Variants of a minibinder against a CopG family transcriptional regulator

The target is a CopG family transcriptional regulator from Halobacteria.

Target sequence: MSVTAILTETDRKRITGEADVPDDKRYQSVSRVRNRIQQIEQDVTTLEKHRPDLLEELREVVCDEE

Starting binder sequence: SVFSRRTRRFIASIGLELEEASRNGASLEELAEIGIRRIREGTPKLRERAVRIAQELARRTSDPDAVITLLLLLALLSYAAS

Folding the sequences together gives this model.
Amino acid sequence: MSVTAILTETDRKRITGEADVPDDKRYQSVSRVRNRIQQIEQDVTTLEKHRPDLLEELREVVCDEE
Amino acid sequence: SVFSRRTRRFIASIGLELEEASRNGASLEELAEIGIRRIREGTPKLRERAVRIAQELARRTSDPDAVITLLLLLALLSYAAS
């Protein structure tokens, strides 16, 4: 399942008035956050293994040394 | 492993707050404000250039999940560096 597909589903729920989302929809949101974090961790791990030079360049863009 | 339990907890707490705000109708700019504030509470390492990139994405996209994903990546990289 792609991240794009998940994001599209989230947008549709916002348009249809998600204020009344049941508790099972809340579990879906928690699961979605967990999956997103997992994917980010995997992508950073992949960069570290295969292109540590690119990961270091990304850290320099994001992180202040001080 | 690449990330400590403390780092994962930090990122997860931000992710859950952003998802809740999104469900409650927060604008993309509000999501960016929340995420930047939360990252800065946990680490001094977030560079101003990265903040401006997140704010610009929030103004130019219609996709809340793109904004949330960028904020969590910023949280991961800046918190792990601290």

All structures and binding effects described here are computed, not measured.

Design 1. Engineered into the starting binder, the R23E mutation is predicted to preserve binding. Binder R23, in helix 1, hydrogen-bonds to target S29 but lies near the like charge of target R26. Glutamate keeps the hydrogen bond and forms a salt bridge with target R32, without evident benefit. The starting binder remains the template, meaning the best design so far, on which each variant is built and against which it is judged.

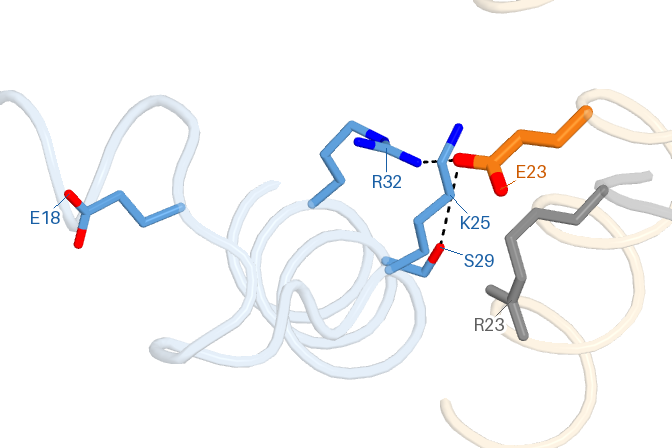
R23E beside target K25, S29 and R32, with the old side chain in gray, the new one in orange and target residues in blue. Here and below, any dashes link polar atoms that lie close in one sampled model; some don't hold up in repeat predictions, and the text doesn't count them.

Design 2. The predicted effect of L74V/L77Q on binding is detrimental. In the template, both helix 4 leucines rest against target V62, and binder L77 also meets target L58. The variant cannot be placed reliably. Shortening one side chain and making the other polar may erode this hydrophobic contact, although their effects cannot be separated. Neither is kept.

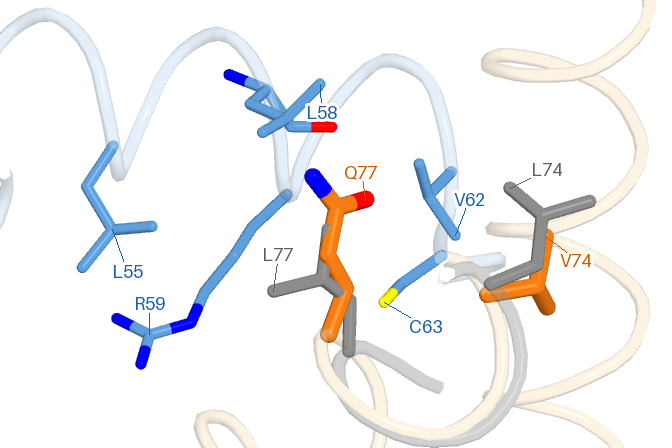
L74V/L77Q overlaid on the template pose, with target L58, V62 and C63.

Design 3. L74F is predicted to give a far better binder than the template. Phenylalanine contacts target V62, as leucine does, so the gain presumably reflects fuller coverage of the same nonpolar side chain by the broad ring. L74F enters the template.

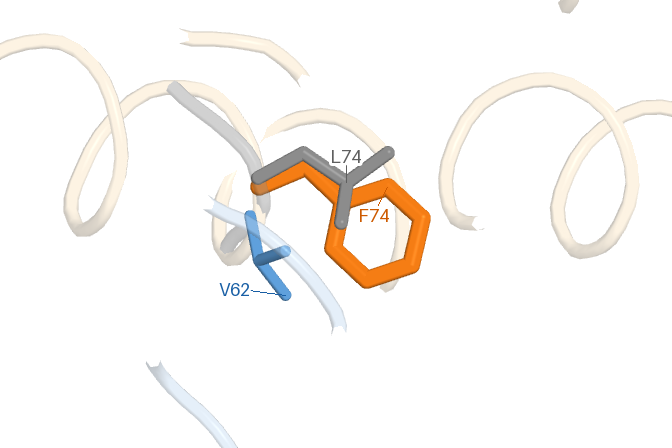
L74F beside target V62.

Design 4. L76F is expected to weaken binding greatly. Binder L76, in helix 4, only grazes target I40 and V44, and with phenylalanine no dependable binding mode emerges. The space here may be too tight for a rigid ring. Leucine is retained.

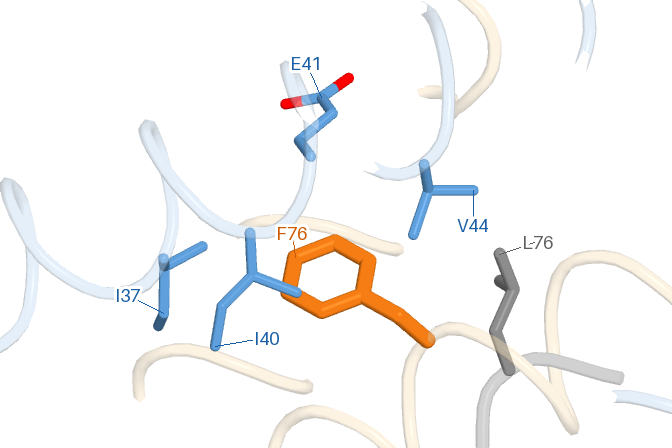
L76F with target I37, I40, E41 and V44.

Design 5. R47S/S78A appears to leave predicted affinity much higher. Binder loop residue R47 hydrogen-bonds to the backbone of target E60 and forms a salt bridge with target D64. Serine exchanges these for hydrogen bonds to the backbone of target V61 and V62, keeping the main-chain bond to V62 and the contact with target C63. Binder residue 78, in helix 4, only brushes target V62 and C63 in either form. A closer-fitting loop is a plausible cause, though neither mutation is tested alone. Both are carried forward.

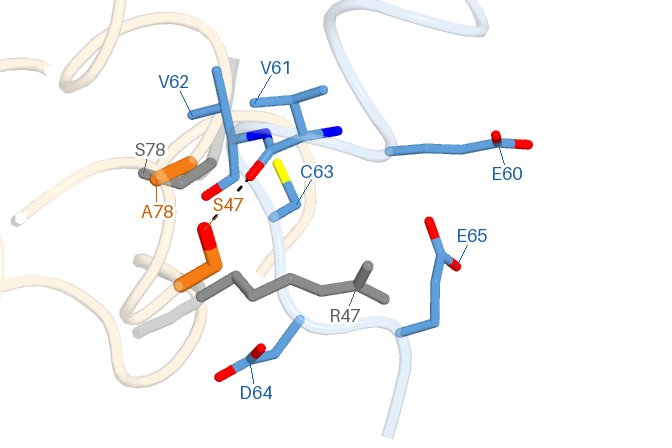
R47S/S78A with target residues E60 through E65.

Design 6. Introduced into the template, the L77W mutation is predicted to loosen binding sharply. Binder L77 nestles against target L58 and V62, whereas the tryptophan variant has no well-defined placement. The indole is probably too bulky for this site, and leucine stays.

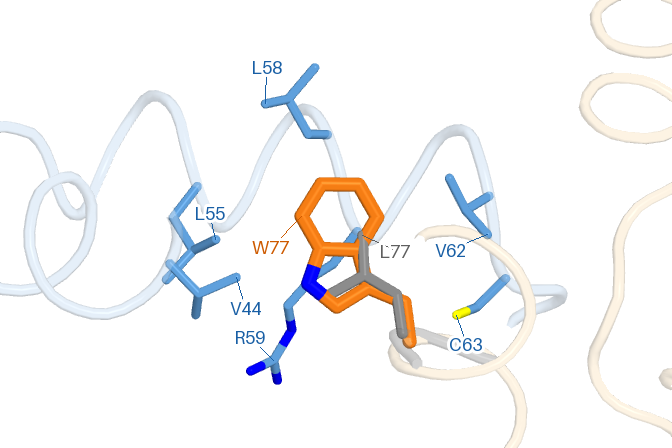
L77W with target L55, L58, R59 and V62.

Design 7. The computed effect of R49F on binding is unfavorable. Both side chains lie against target V61 from helix 3, but the variant loses the contact between binder L73 and target I40. The ring may shift how the binder sits, at a cost to packing elsewhere. The template is unchanged.

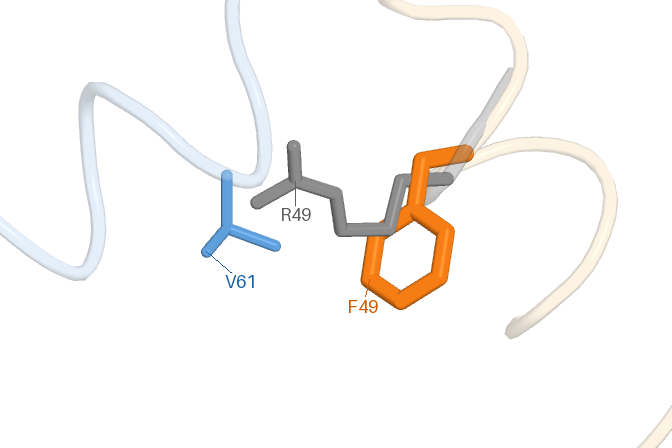
R49F beside target V61.

Design 8. K45S/F74M is predicted to yield a poorer binder than the template. Binder loop residue 45 keeps its main-chain hydrogen bond with target D64, and methionine still reaches target V62, but binder L73 parts from target I40. A flexible methionine may support helix 4 less well than phenylalanine, though K45S could also contribute. Neither is adopted.

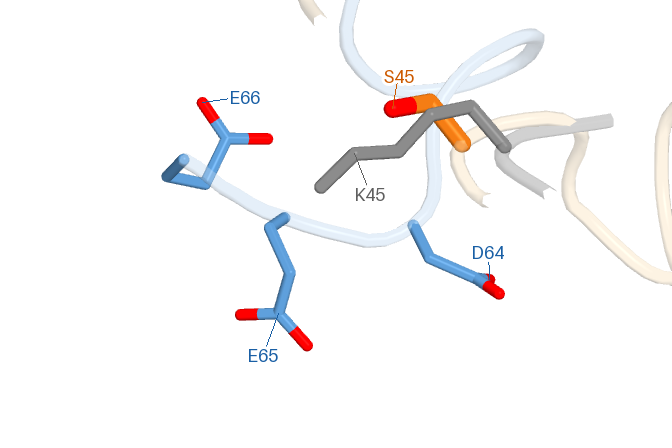
K45S with target D64, E65 and E66.

Design 9. L16F is expected to leave binding essentially unchanged. Binder L16, in helix 1, touches target S29, V30 and V33, while phenylalanine touches only the two valines. Binder R23 also ceases to sit near the like charge of target R32. Either hydrophobic residue seems adequate for the valine pair, and the template keeps leucine.

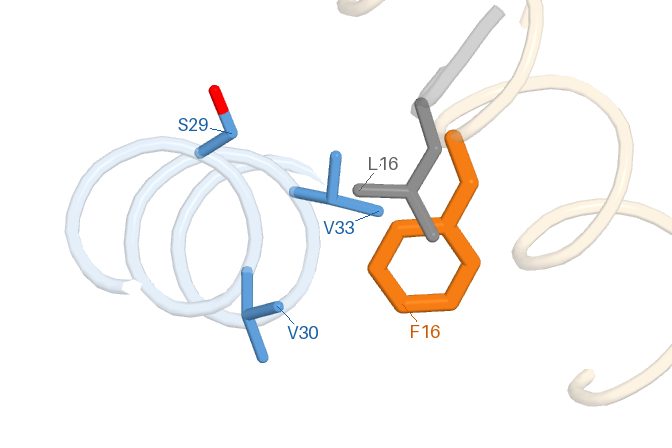
L16F with target S29, V30 and V33.

Design 10. R23Y/F74V appears to leave computed affinity far lower. Tyrosine removes a positive charge near target R32 but finds no stable partner. Valine still meets target V62, and binder K45 gains contact with target C63, but binder L73 loses target I40. Given design 3, removal of the ring at position 74 is the likelier cause, although the pair does not isolate it. Both are set aside.

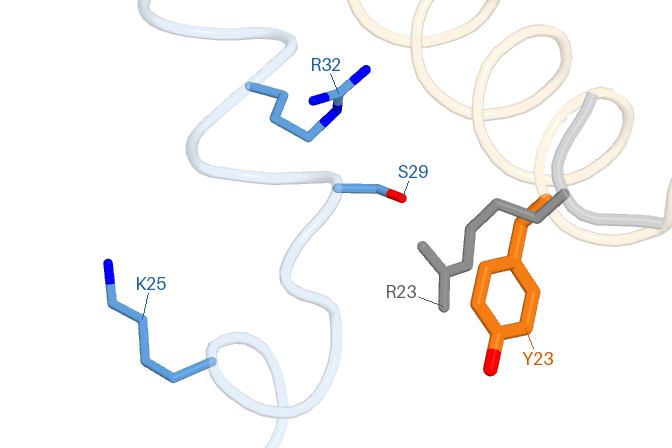
R23Y with target K25, S29 and R32.

Design 11. Built into the template, the T69D mutation is predicted to loosen binding. Binder T69, in helix 4, hydrogen-bonds to target R36 and leans on target I40. Aspartate forms a salt bridge with that arginine but gives up the isoleucine, suggesting that charge pairing does not make up for nonpolar contact here. Threonine is retained.

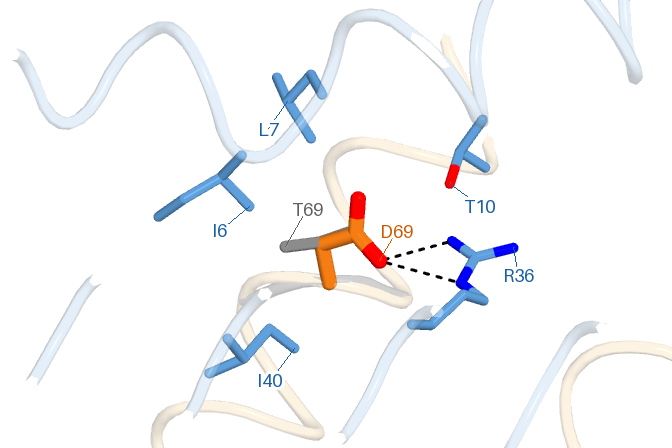
T69D with target L7, R36 and I40, the template overlaid on the variant's pose.

Design 12. The modelled effect of S22K/A32V on binding is neutral. Neither binder S22 in helix 1 nor A32 in helix 2 engages the target consistently. Valine also stays clear, while lysine approaches the like charges of target R32 and R36 without apparent net cost. The template stands.

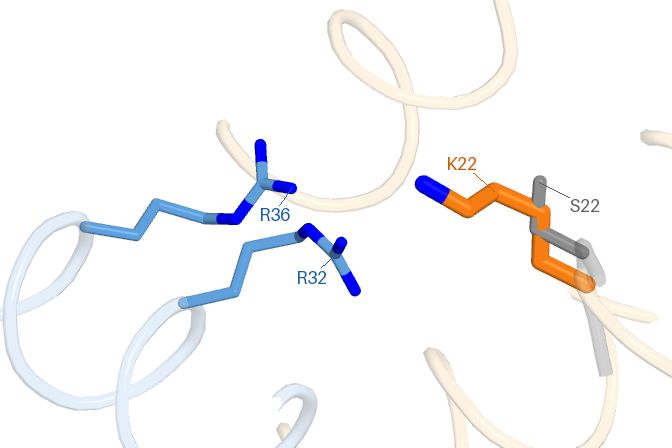
S22K with target R32 and R36.

Design 13. L72Y/L73I is predicted to make a far poorer binder than the template. Binder L72, in helix 4, only skims target R36 and I40, whereas tyrosine presses against both and against target V33 and I37. Binder residue 73 keeps target I40 and binder L76 gains it. However, binder D65 loses a backbone hydrogen bond to target R36, and binder I68 and T69 lose their packing against target R36 and I40, respectively. Tyrosine may wedge this stretch of helix away, though isoleucine may share responsibility. Neither is kept.

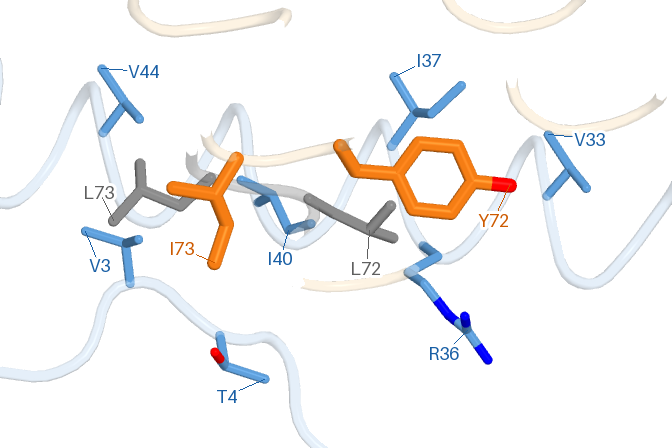
L72Y/L73I with target V33, R36, I37 and I40.

Design 14. L72H/L73D is expected to weaken binding severely. In the template, binder L73 sits against target I40, with binder L72 lightly touching target R36 and I40. The variant's position on the target is uncertain. Polar groups, particularly a carboxylate, are probably costly to bury against isoleucine. Both leucines remain.

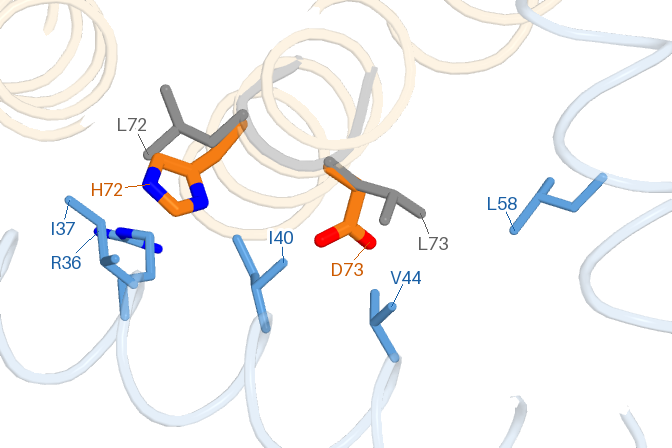
L72H/L73D overlaid on the template pose, with target R36, I37 and I40.

Design 15. S47E appears to leave predicted affinity much lower. Binder S47 hydrogen-bonds to the backbone of target V61 and V62 and touches target C63, while glutamate yields no trustworthy complex. Longer and unable to donate a side-chain hydrogen bond, it is presumably ill suited to backbone carbonyls and may be repelled by target D64. Serine stays.

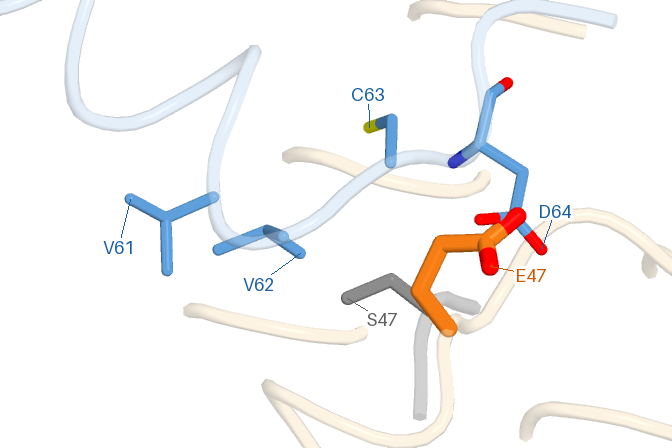
S47E overlaid on the template pose, with target V61 through D64.

Design 16. Engineered into the template, the I11A mutation is predicted to tighten binding. This helix 1 position contacts target I37 with either side chain. With alanine, binder V2 gains contact with target E41, binder R8 reaches target I37, and binder E19 hydrogen-bonds to target S29. The smaller residue may let the helix settle closer. I11A joins the template.

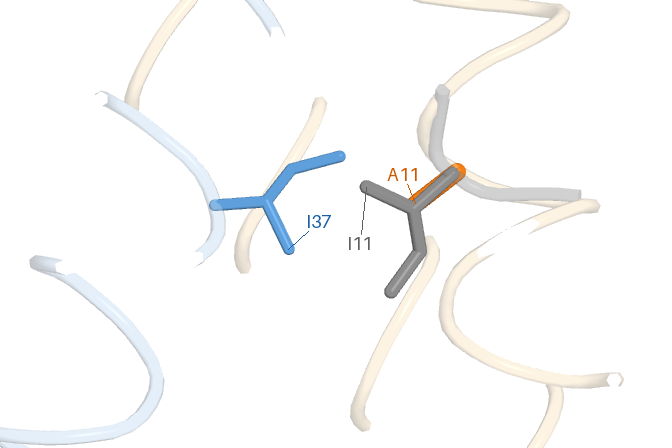
I11A beside target I37.

Design 17. The predicted effect of E48L on binding is neutral. Binder E48, in helix 3, has only glancing contact with target D64, and leucine has no persistent partner, consistent with a peripheral position. The mutation is not adopted.

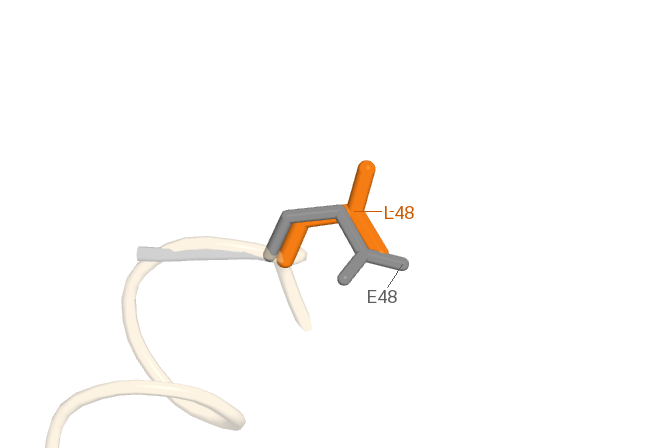
E48L, with no target residue near enough to be shown.

Design 18. A12L is predicted to give a binder on par with the template. Binder A12, in helix 1, scarcely reaches target V33 and I37. Leucine makes firmer contact with that valine, but target S29 loses its packing with binder E19 and its hydrogen bond with binder R23. Gain and loss may cancel, and alanine is retained.

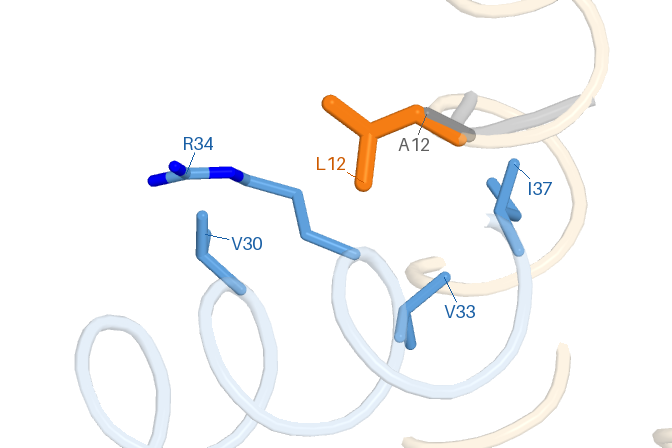
A12L with target V30, V33, R34 and I37.

Design 19. K45T/T69F is expected to leave binding about the same. Threonine at binder position 45 preserves the main-chain hydrogen bond with target D64 and adds contact with target E66. Phenylalanine covers target I40, as binder T69 does. The survival of both original interactions may explain the tolerance. Neither mutation is carried forward.

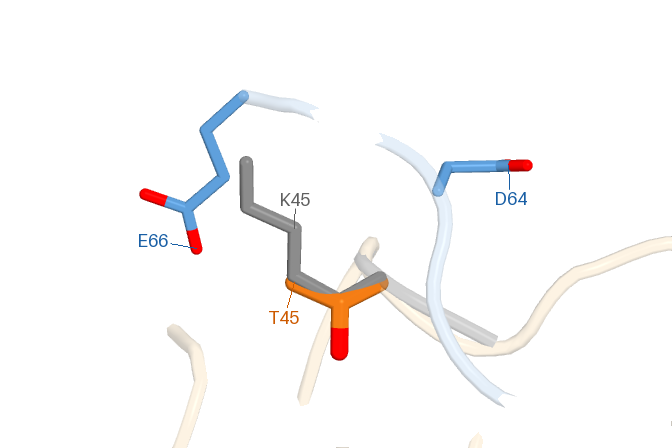
K45T with target D64 and E66.

The best design overall is design 16, which carries I11A/R47S/L74F/S78A. It is predicted to bind far better than the starting binder, and its interface is modelled with confidence.

Final binder sequence: SVFSRRTRRFAASIGLELEEASRNGASLEELAEIGIRRIREGTPKLSERAVRIAQELARRTSDPDAVITLLLLFALLAYAAS

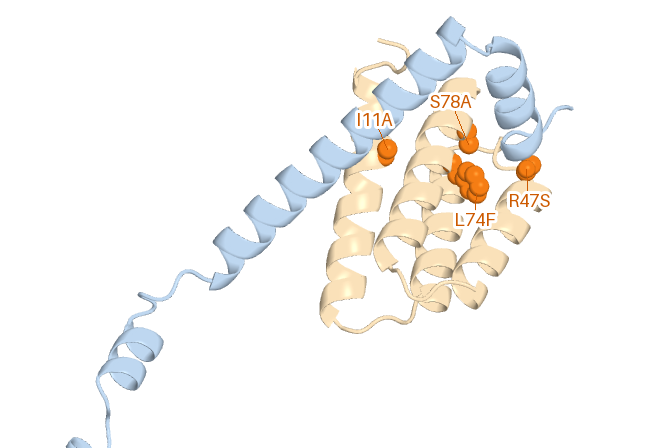
The final complex, with the target in pale blue, the binder in pale orange and the side chains of I11A/R47S/L74F/S78A as orange spheres.

The predictions favor a binder whose helix 4 lays closely fitted hydrophobic side chains over target I37, I40, L58 and V62: phenylalanine at 74, leucines at 72, 73, 76 and 77, and a residue at 69 that can pack against target I40. They also favor a loop that hydrogen-bonds to the target backbone at V61, V62 and D64, through the main chain at 45 and a serine at 47, accompanied by alanine at 78. In helix 1, they prefer alanine to isoleucine at 11 and accept leucine or phenylalanine at 16. Binder R8 and E19, never varied, supply salt bridges to target E41 and to target R32 and R36, respectively.

The predictions disfavor aromatic residues at binder positions 49, 76 and 77 and acidic residues at 47 and 69. Paired mutations argue more tentatively against tyrosine at 72, polar residues at 72, 73 and 77, and loss of the ring at 74. An added salt bridge or a larger side chain brings no predicted benefit here when it displaces existing packing.